Scientist: The target is an immunity protein 30 domain-containing protein from Pseudomonadota: MDATYDHCLADLRREIETGGARPAVIDIAVNDLLEERRERLPSDLLSLLTDSAEYDEDMFSLIHTAETYDDIAYVRALLTVFPQLVSSSPRWASIVLMRVLNNPLTQAEMVVQLRTASAASKDATREMCDRINSVSPEFLSKTVPVTLTASE

The starting minibinder is: RRRRWRLSFRQRQRVLEKVGYSSDSSREEIAAAILEVAEEDGDEISREDLEDYVIYIMLLLLDFE

This is the structural model for those sequences.
């Protein structure tokens, strides 16, 4: 009868990990979770990102939904999960970070929050900035403010 | 908030094919490939989404190396 947040989240996790990762099912589950309006949702969704995913649109469903939260909440969630995400799924970690860097307002918020972030969050951020820079030197103007703040 | 445009798996594969799976592909070449695939399918892409997907393809091509 009642679907709780934790039940919906467990169903989403199961679908991603063992259920075939069907895009329509994931889209419905993500929308159901968003309707609960929980502050924890961005971090829960980002924690489900996996480099093992067959369908990239499933990962973008998670990312796009987390991004609907305001930048303060989104960046807080990202920095919280980032050490684990970098360890388990560096490809999606780099994609998520680059999406932040490509949005000036979100990037500015990340610089603010990095000043007081954990050492683990700062280390993970520097690691992924190095990965992004390896793609092209043109990204240095976007990574440098974040890398410098993460080195303080 | 409504779902933003997503590059589907088949569309991604077509983009990669157009750039020859080459990590030497420029941002301009990748953007043109994405726009061409979207046009072929009748999709519309915002400038913001295009820029984000160009970067995603660049990162993906690095992983093929």
């Amino acid at each position: 009868m009642d679907a709780t947040y934790d039940h919906c989240l467990a169903d989403l996790r199961r679908e991603i990990e063992t259920g075939g990762a069907r895009p329509a099912v994931i889209d419905i589950a993500v929308n159901d979770l968003l309707e609960e309006r929980r502050e924890r949702l961005p971090s829960d969704l980002l924690s489900l990102l996996t480099d093992s995913a067959e369908y990239d649109e499933d990962m973008f469903s998670l990312i796009h939904t987390a991004e609907t939260y305001d930048d303060i909440a989104y960046v807080r969630a990202l920095l919280t999960v980032f050490p684990q995400l970098v360890s388990s799924s560096p490809r999606w970690a780099s994609i998520v970070l680059m999406r932040v860097l490509n949005n000036p307002l979100t990037q500015a918020e990340m610089v603010v929050q990095l000043r007081t972030a954990s050492a683990a969050s700062k280390d993970a951020t520097r690691e992924m900035c190095d990965r992004i820079n390896s793609v092209s030197p043109e990204f240095l103007s976007k990574t440098v403010p974040v890398t410098l703040t993460a080195s303080e | 908030r409504r779902r933003r445009w997503r590059l589907s798996f088949r569309q991604r594969q077509r983009v990669l094919e157009k750039v020859g799976y080459s990590s030497d592909s420029s941002r301009e070449e990748i953007a043109a490939a994405i726009l061409e695939v979207a046009e072929e399918d009748g999709d519309e892409i915002s400038r913001e989404d295009l820029e984000d997907y160009v970067i995603y393809i660049m990162l993906l091509l690095l992983d093929f190396e």

All structures and binding outcomes here are computer predictions, not measurements.

What happens with F9->M, I55->S and L59->Y in the binder?

Colleague: Predicted binding is essentially unchanged, so the starting design remains the incumbent. M9 keeps the contact with target Y55. In the binder's third helix, the smaller S55 loses target N102, while Y59 trades target I95 for R91, S94 and M98. The pose shifts, and these changes may cancel.

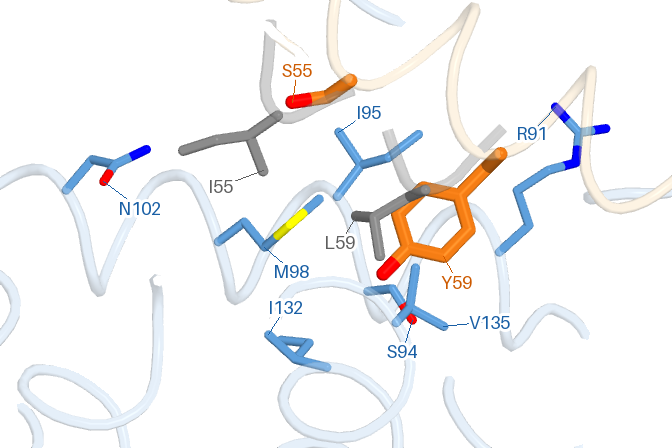
L59->Y and I55->S near target R91, I95, M98 and V135, with old side chains gray, new ones orange and target residues blue. Each close-up shows one of several predicted models, with close polar atoms joined by dashes; the text follows the consensus of the predictions, so the two can differ.

Scientist: What about R1->H with Y56->I?

Colleague: That is a large predicted loss, with no reliable pose. Binder R1 has no steady contact to lose, but Y56 hydrogen-bonds to target D56 and R91 and rests against F60 and I95. Isoleucine lacks both ring and hydroxyl, making it the likelier cause.

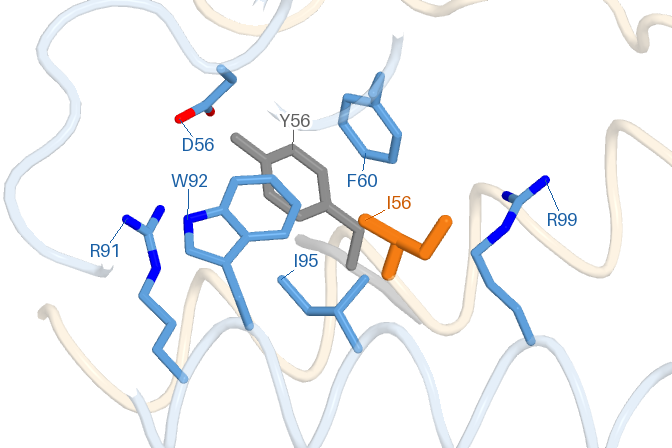
Y56->I beside target D56, F60, R91 and I95.

Scientist: And R3->Y, Y53->M and L59->N?

Colleague: The design ranks far worse, and its placement is uncertain. The swaps remove a salt bridge to target D27, a ring against target F60 and a leucine against target I95 and V135. Any of them could matter.

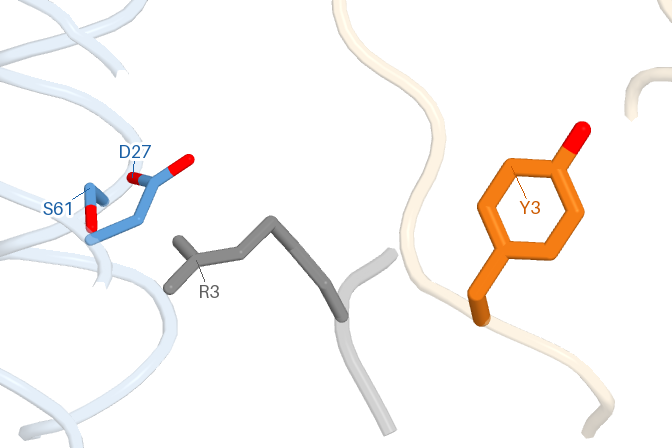
R3->Y near target D27 and S61, with the variant laid onto the earlier pose.

Scientist: How do R12->K, Y56->F and M58->L fare?

Colleague: Predicted affinity falls sharply, again without a trustworthy pose. The swaps look mild, but both R12 and Y56 bond to target D56, and M58 covers target V135 and F139. Weakening both links to D56 may be costly.

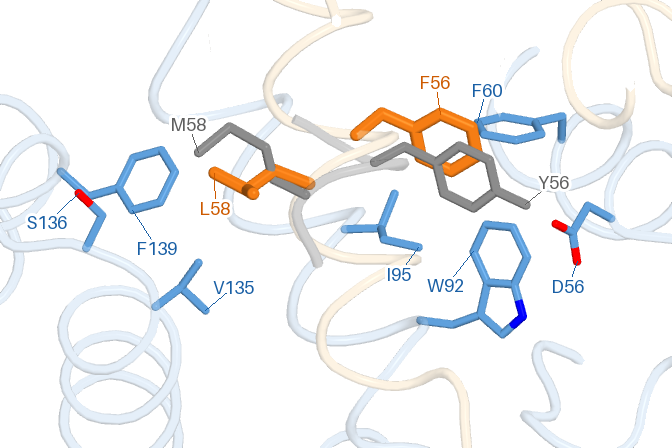
Y56->F and M58->L with target D56, F60, V135 and F139.

Scientist: What do M58->I and L60->K do?

Colleague: This design is predicted to bind better and becomes the incumbent. In the third helix, L60 only grazes target R91, whereas K60 forms a salt bridge with target D56 and lies along R91, W92 and I95. Lysine's long stem and charged tip plausibly suit that mixed surface. I58 touches less than methionine, though the pose shifts and neither swap is isolated.

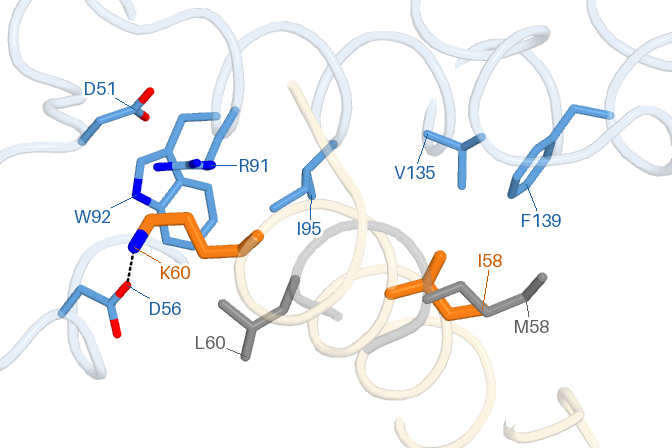
L60->K and M58->I near target D56, R91, W92 and V135.

Scientist: Now R6->K and F64->E?

Colleague: They come out behind in the prediction. K6 keeps the salt bridges to target D27 and D58 but loses the hydrogen bond to S61. Near the binder's end, F64 nestles among target P90, R91, S94, M128 and R131, while E64 makes no lasting contact. Losing that ring probably matters more.

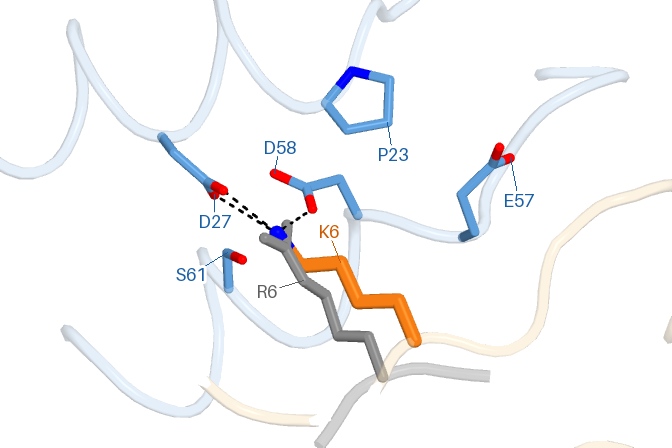
R6->K beside target D27, D58 and S61.

Scientist: What about R4->K, R6->Q and Y56->F?

Colleague: The result is a predicted loss. In the opening loop, K4 lets go of target H64, and neutral Q6 gives up both salt bridges to lie against target F60 and H64. F56 keeps the ring contacts but cannot hydrogen-bond to target D56. The lost polar bonds may share the blame.

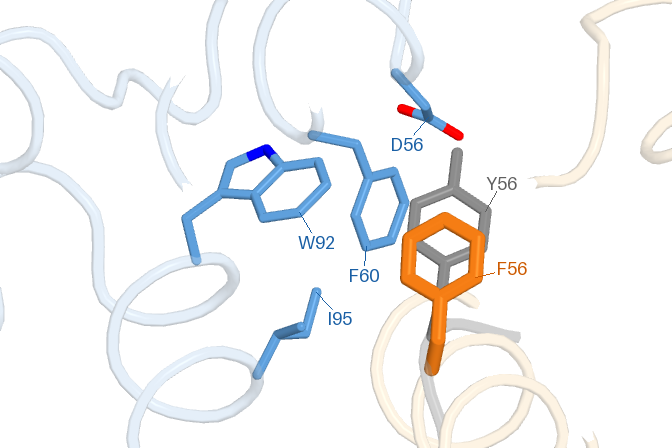
Y56->F among target D56, F60, W92 and I95.

Scientist: And R12->Y with Y56->I?

Colleague: That design is predicted to bind much worse, with no dependable pose. It removes a salt bridge and a hydrogen bond to target D56, plus the ring against F60 and W92. Both designs carrying I56 lose their pose, which suggests tyrosine matters there.

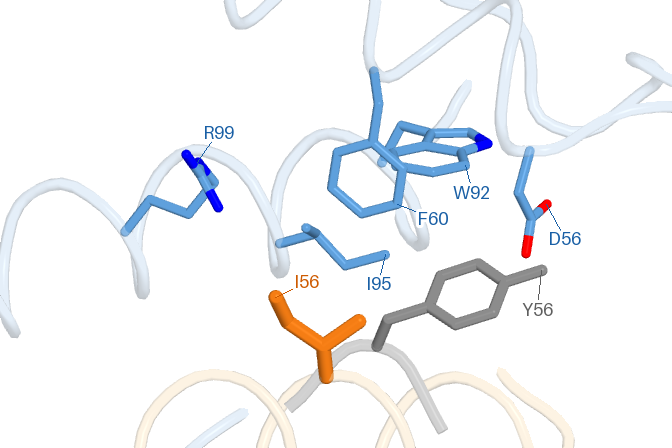
Y56->I near target D56, F60 and W92.

Scientist: How about Y53->I and I55->Q?

Colleague: Predicted affinity drops steeply, and the binder cannot be placed with confidence. Y53's ring against target F60 is gone, and polar glutamine replaces the isoleucine touching target M98 and F139. Either could spoil the hydrophobic fit.

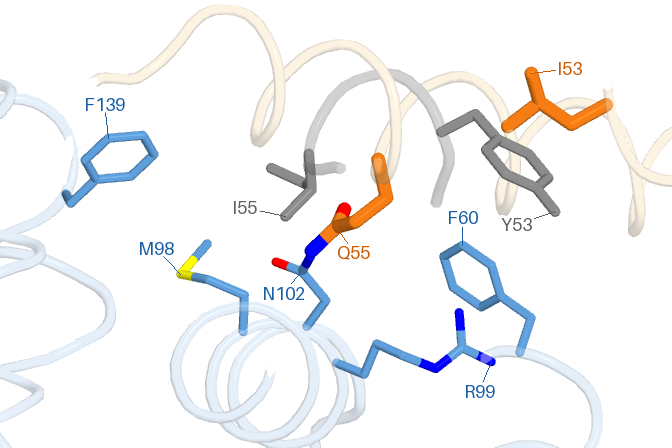
I55->Q and Y53->I with target F60, M98 and F139.

Scientist: What comes of R3->G and L62->R?

Colleague: A predicted gain, making this the incumbent. Position 3 has no steady contact before or after. At the end of the third helix, L62 has none by now either, but R62 leans on target V135 and hydrogen-bonds to its backbone, with another hydrogen bond to target R91. Arginine's reach probably helps, though glycine may also relax the opening loop.

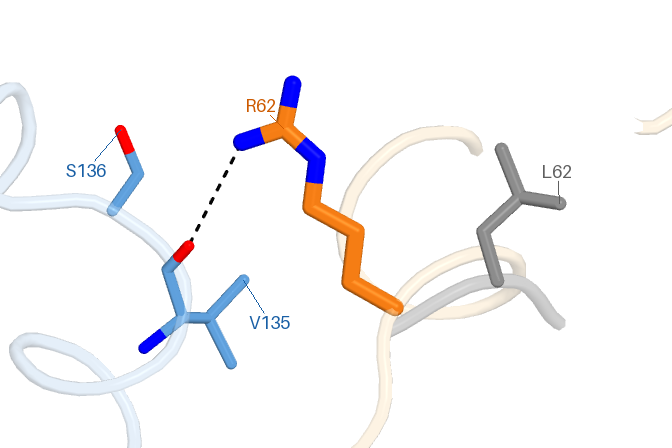
L62->R beside target V135 and S136.

Scientist: And A32->D with I55->L?

Colleague: The prediction is about level, so the incumbent stays. Position 32, in the second helix, makes no steady contact either way. L55 keeps target M98 and F139 and exchanges N102 for I95, apparently an even trade here.

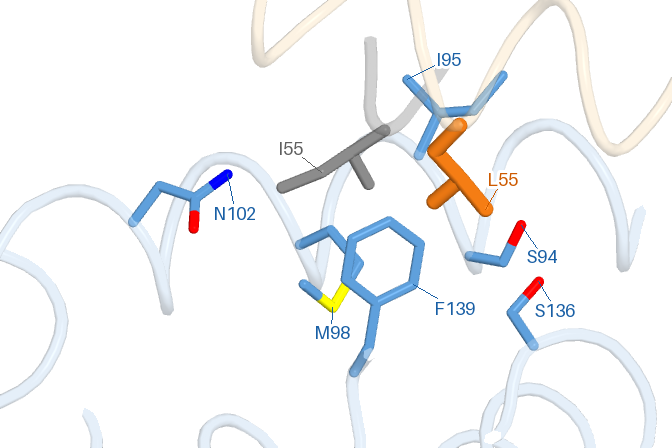
I55->L near target I95, M98, N102 and F139.

Scientist: What about W5->F, S8->T and F9->K?

Colleague: This comes out far ahead in the prediction and takes over as incumbent. F5, like the tryptophan, only brushes target H64, while T8 settles more firmly against target E57. At the start of the first helix, K9 keeps the contact with target Y55 and the backbone bond to E57, and adds a salt bridge to E54. A positive charge plausibly suits this acidic stretch, but the three swaps share the credit.

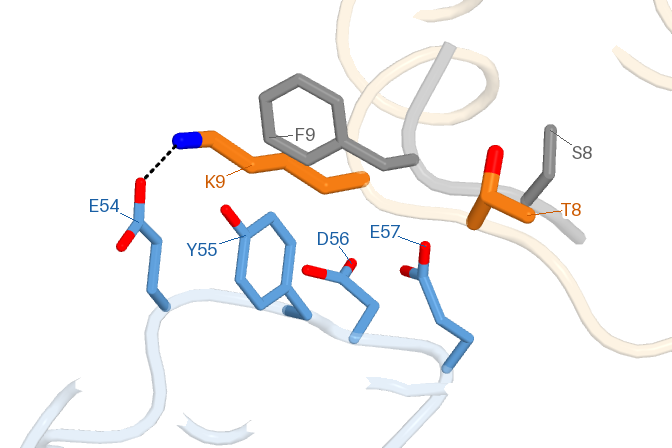
F9->K and S8->T along target E54, Y55 and E57.

Scientist: Then S23->G and I55->L?

Colleague: The pair ranks far worse. Position 23, in a loop, has no steady contact, and L55 loses target N102 while keeping M98 and F139. Binder F64 also loses some contacts. Since L55 is tolerated alongside A32->D, these modest changes don't explain so large a drop.

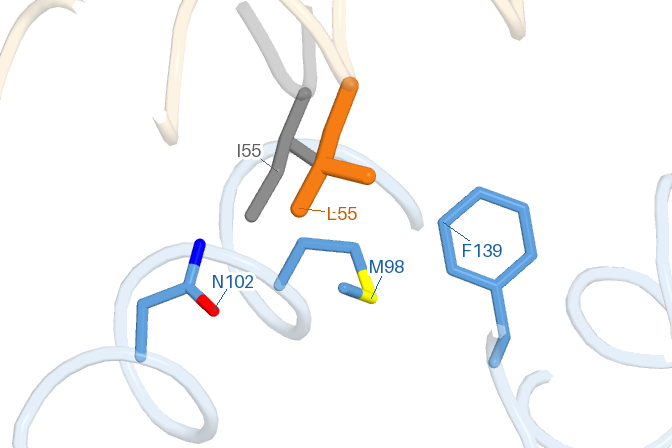
I55->L with target M98, N102 and F139.

Scientist: How do R1->S, D52->I and I55->L compare?

Colleague: They are predicted to bind worse. In the third helix, D52 forms a salt bridge with target R99 and a hydrogen bond with N102. I52 can make neither, and lies against target I95, M98 and R99. The pose shifts, L55 moves toward target V135, and S1 only skims target N103.

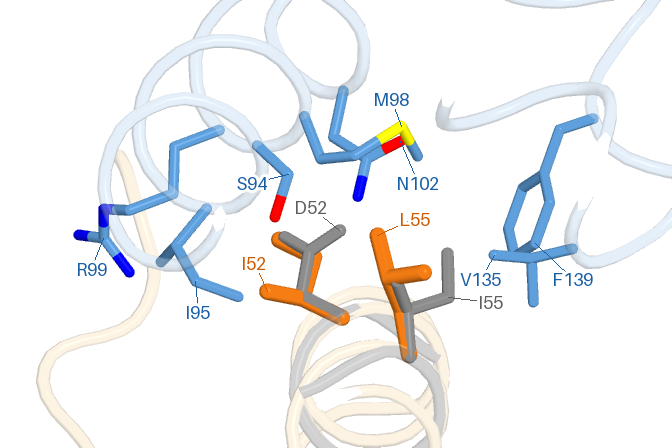
I55->L and D52->I near target M98, R99, N102 and V135, with the old binder laid onto the new pose.

Scientist: And L7->M with D52->I and I55->L?

Colleague: Predicted affinity falls here too. M7, like the leucine, hardly reaches the target. I52 gains hydrophobic contacts, including target F60, but forfeits the same polar bonds, and L55 leaves target N102 and F139. In the shifted pose binder D49 pairs with target R99, apparently without making up the difference.

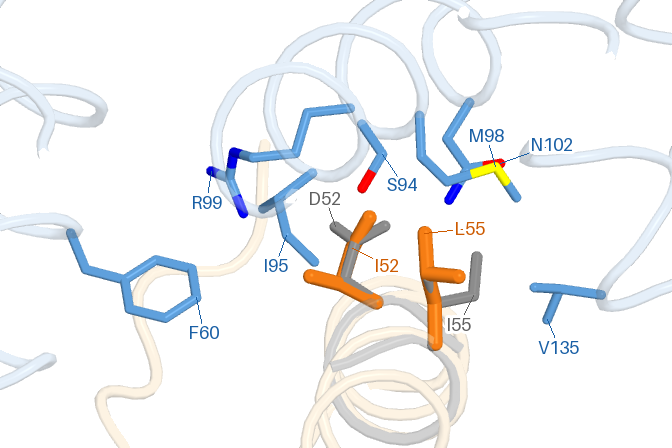
I55->L and D52->I near target F60, I95, R99 and N102, with the old binder laid onto the new pose.

Scientist: What about D52->I and I55->L alone?

Colleague: That gives a large predicted loss. The bonds to target R99 and N102 vanish again, L55 leaves target M98, and the shift pulls binder Y56 off target F60. The pair is therefore unfavorable by itself, probably in part because R99 loses its acidic partner.

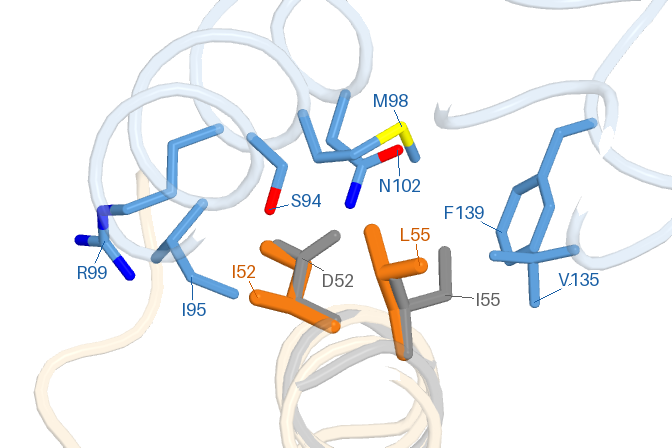
I55->L and D52->I beside target M98, R99, N102 and F139, with the old binder laid onto the new pose.

Scientist: And I55->Y with I58->Y?

Colleague: The design comes out far behind in the prediction. Y55 loses target N102 but reaches I95 and hydrogen-bonds to S94, while Y58 adds target V135 to F139. Meanwhile, binder L59 loses target S94 and binder R62 loses its packing against V135. Two bulky rings may crowd out their neighbors.

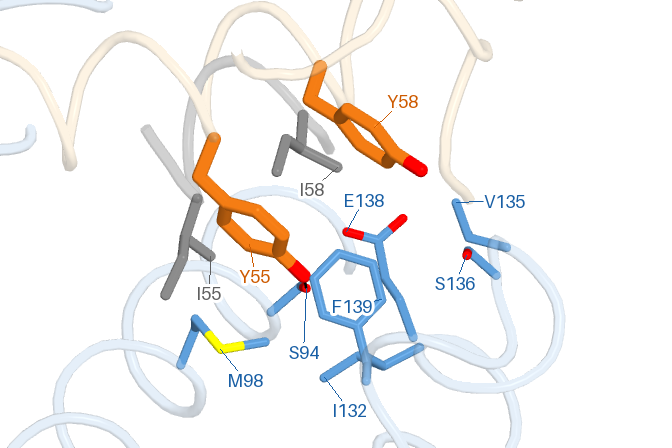
I55->Y and I58->Y among target S94, M98, V135 and F139.

Scientist: What do R1->M, L7->I and E65->W give?

Colleague: There is no real predicted change, and the incumbent holds. Position 1 still has no steady contact, and I7 meets target F60. The terminal W65 trades a backbone bond with target R131 for one with R91, which it also rests against. Binder F64 loses its own bond to R91, perhaps offsetting that.

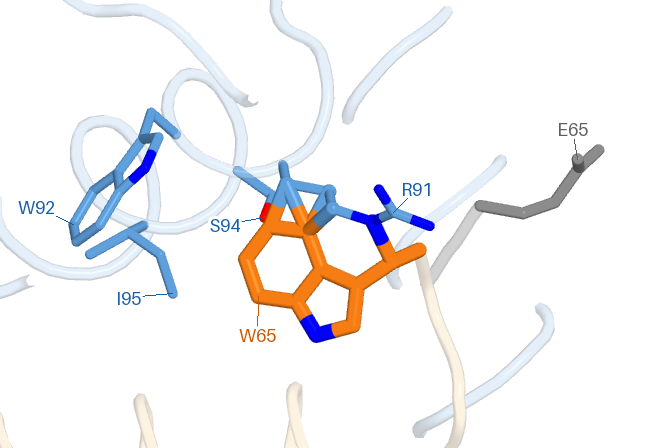
E65->W near target R91, W92, S94 and I95.

Scientist: Which design is best overall?

Colleague: The one carrying R3->G, W5->F, S8->T, F9->K, M58->I, L60->K and L62->R. It is predicted to bind far better than the start, with a confidently modelled interface: RRGRFRLTKRQRQRVLEKVGYSSDSSREEIAAAILEVAEEDGDEISREDLEDYVIYIILKLRDFE

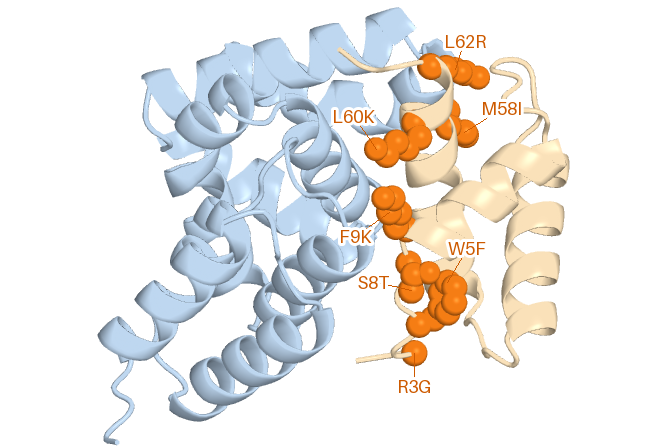
The final complex, with the target pale blue, the binder pale orange and side chains that differ from the start as orange spheres.

Scientist: So what does this target want from a binder?

Colleague: The predictions favor a hydrophobic helix face ringed by matched charges. Binder Y53 and Y56 supply rings against target F60, with Y56's hydroxyl bonding to target D56. I55, I58 and L59 offer medium-sized aliphatic side chains to target I95, M98 and F139, and F64 sits among target P90, M128 and I132.

Around them, binder R6, K9, R12 and R62 pair with target D27, E54, D56 and E138 respectively, while binder D52 and D63 meet target R99 and R91. K60 arrives with a predicted gain but keeps no steady contact in the final model.

Most swaps come in groups, so individual roles are inferred. Still, the predictions argue against replacing Y53, Y56 or F64, making position 52 hydrophobic, or putting large rings at both 55 and 58. Even leucine at 55 brings no predicted gain in any design that carries it.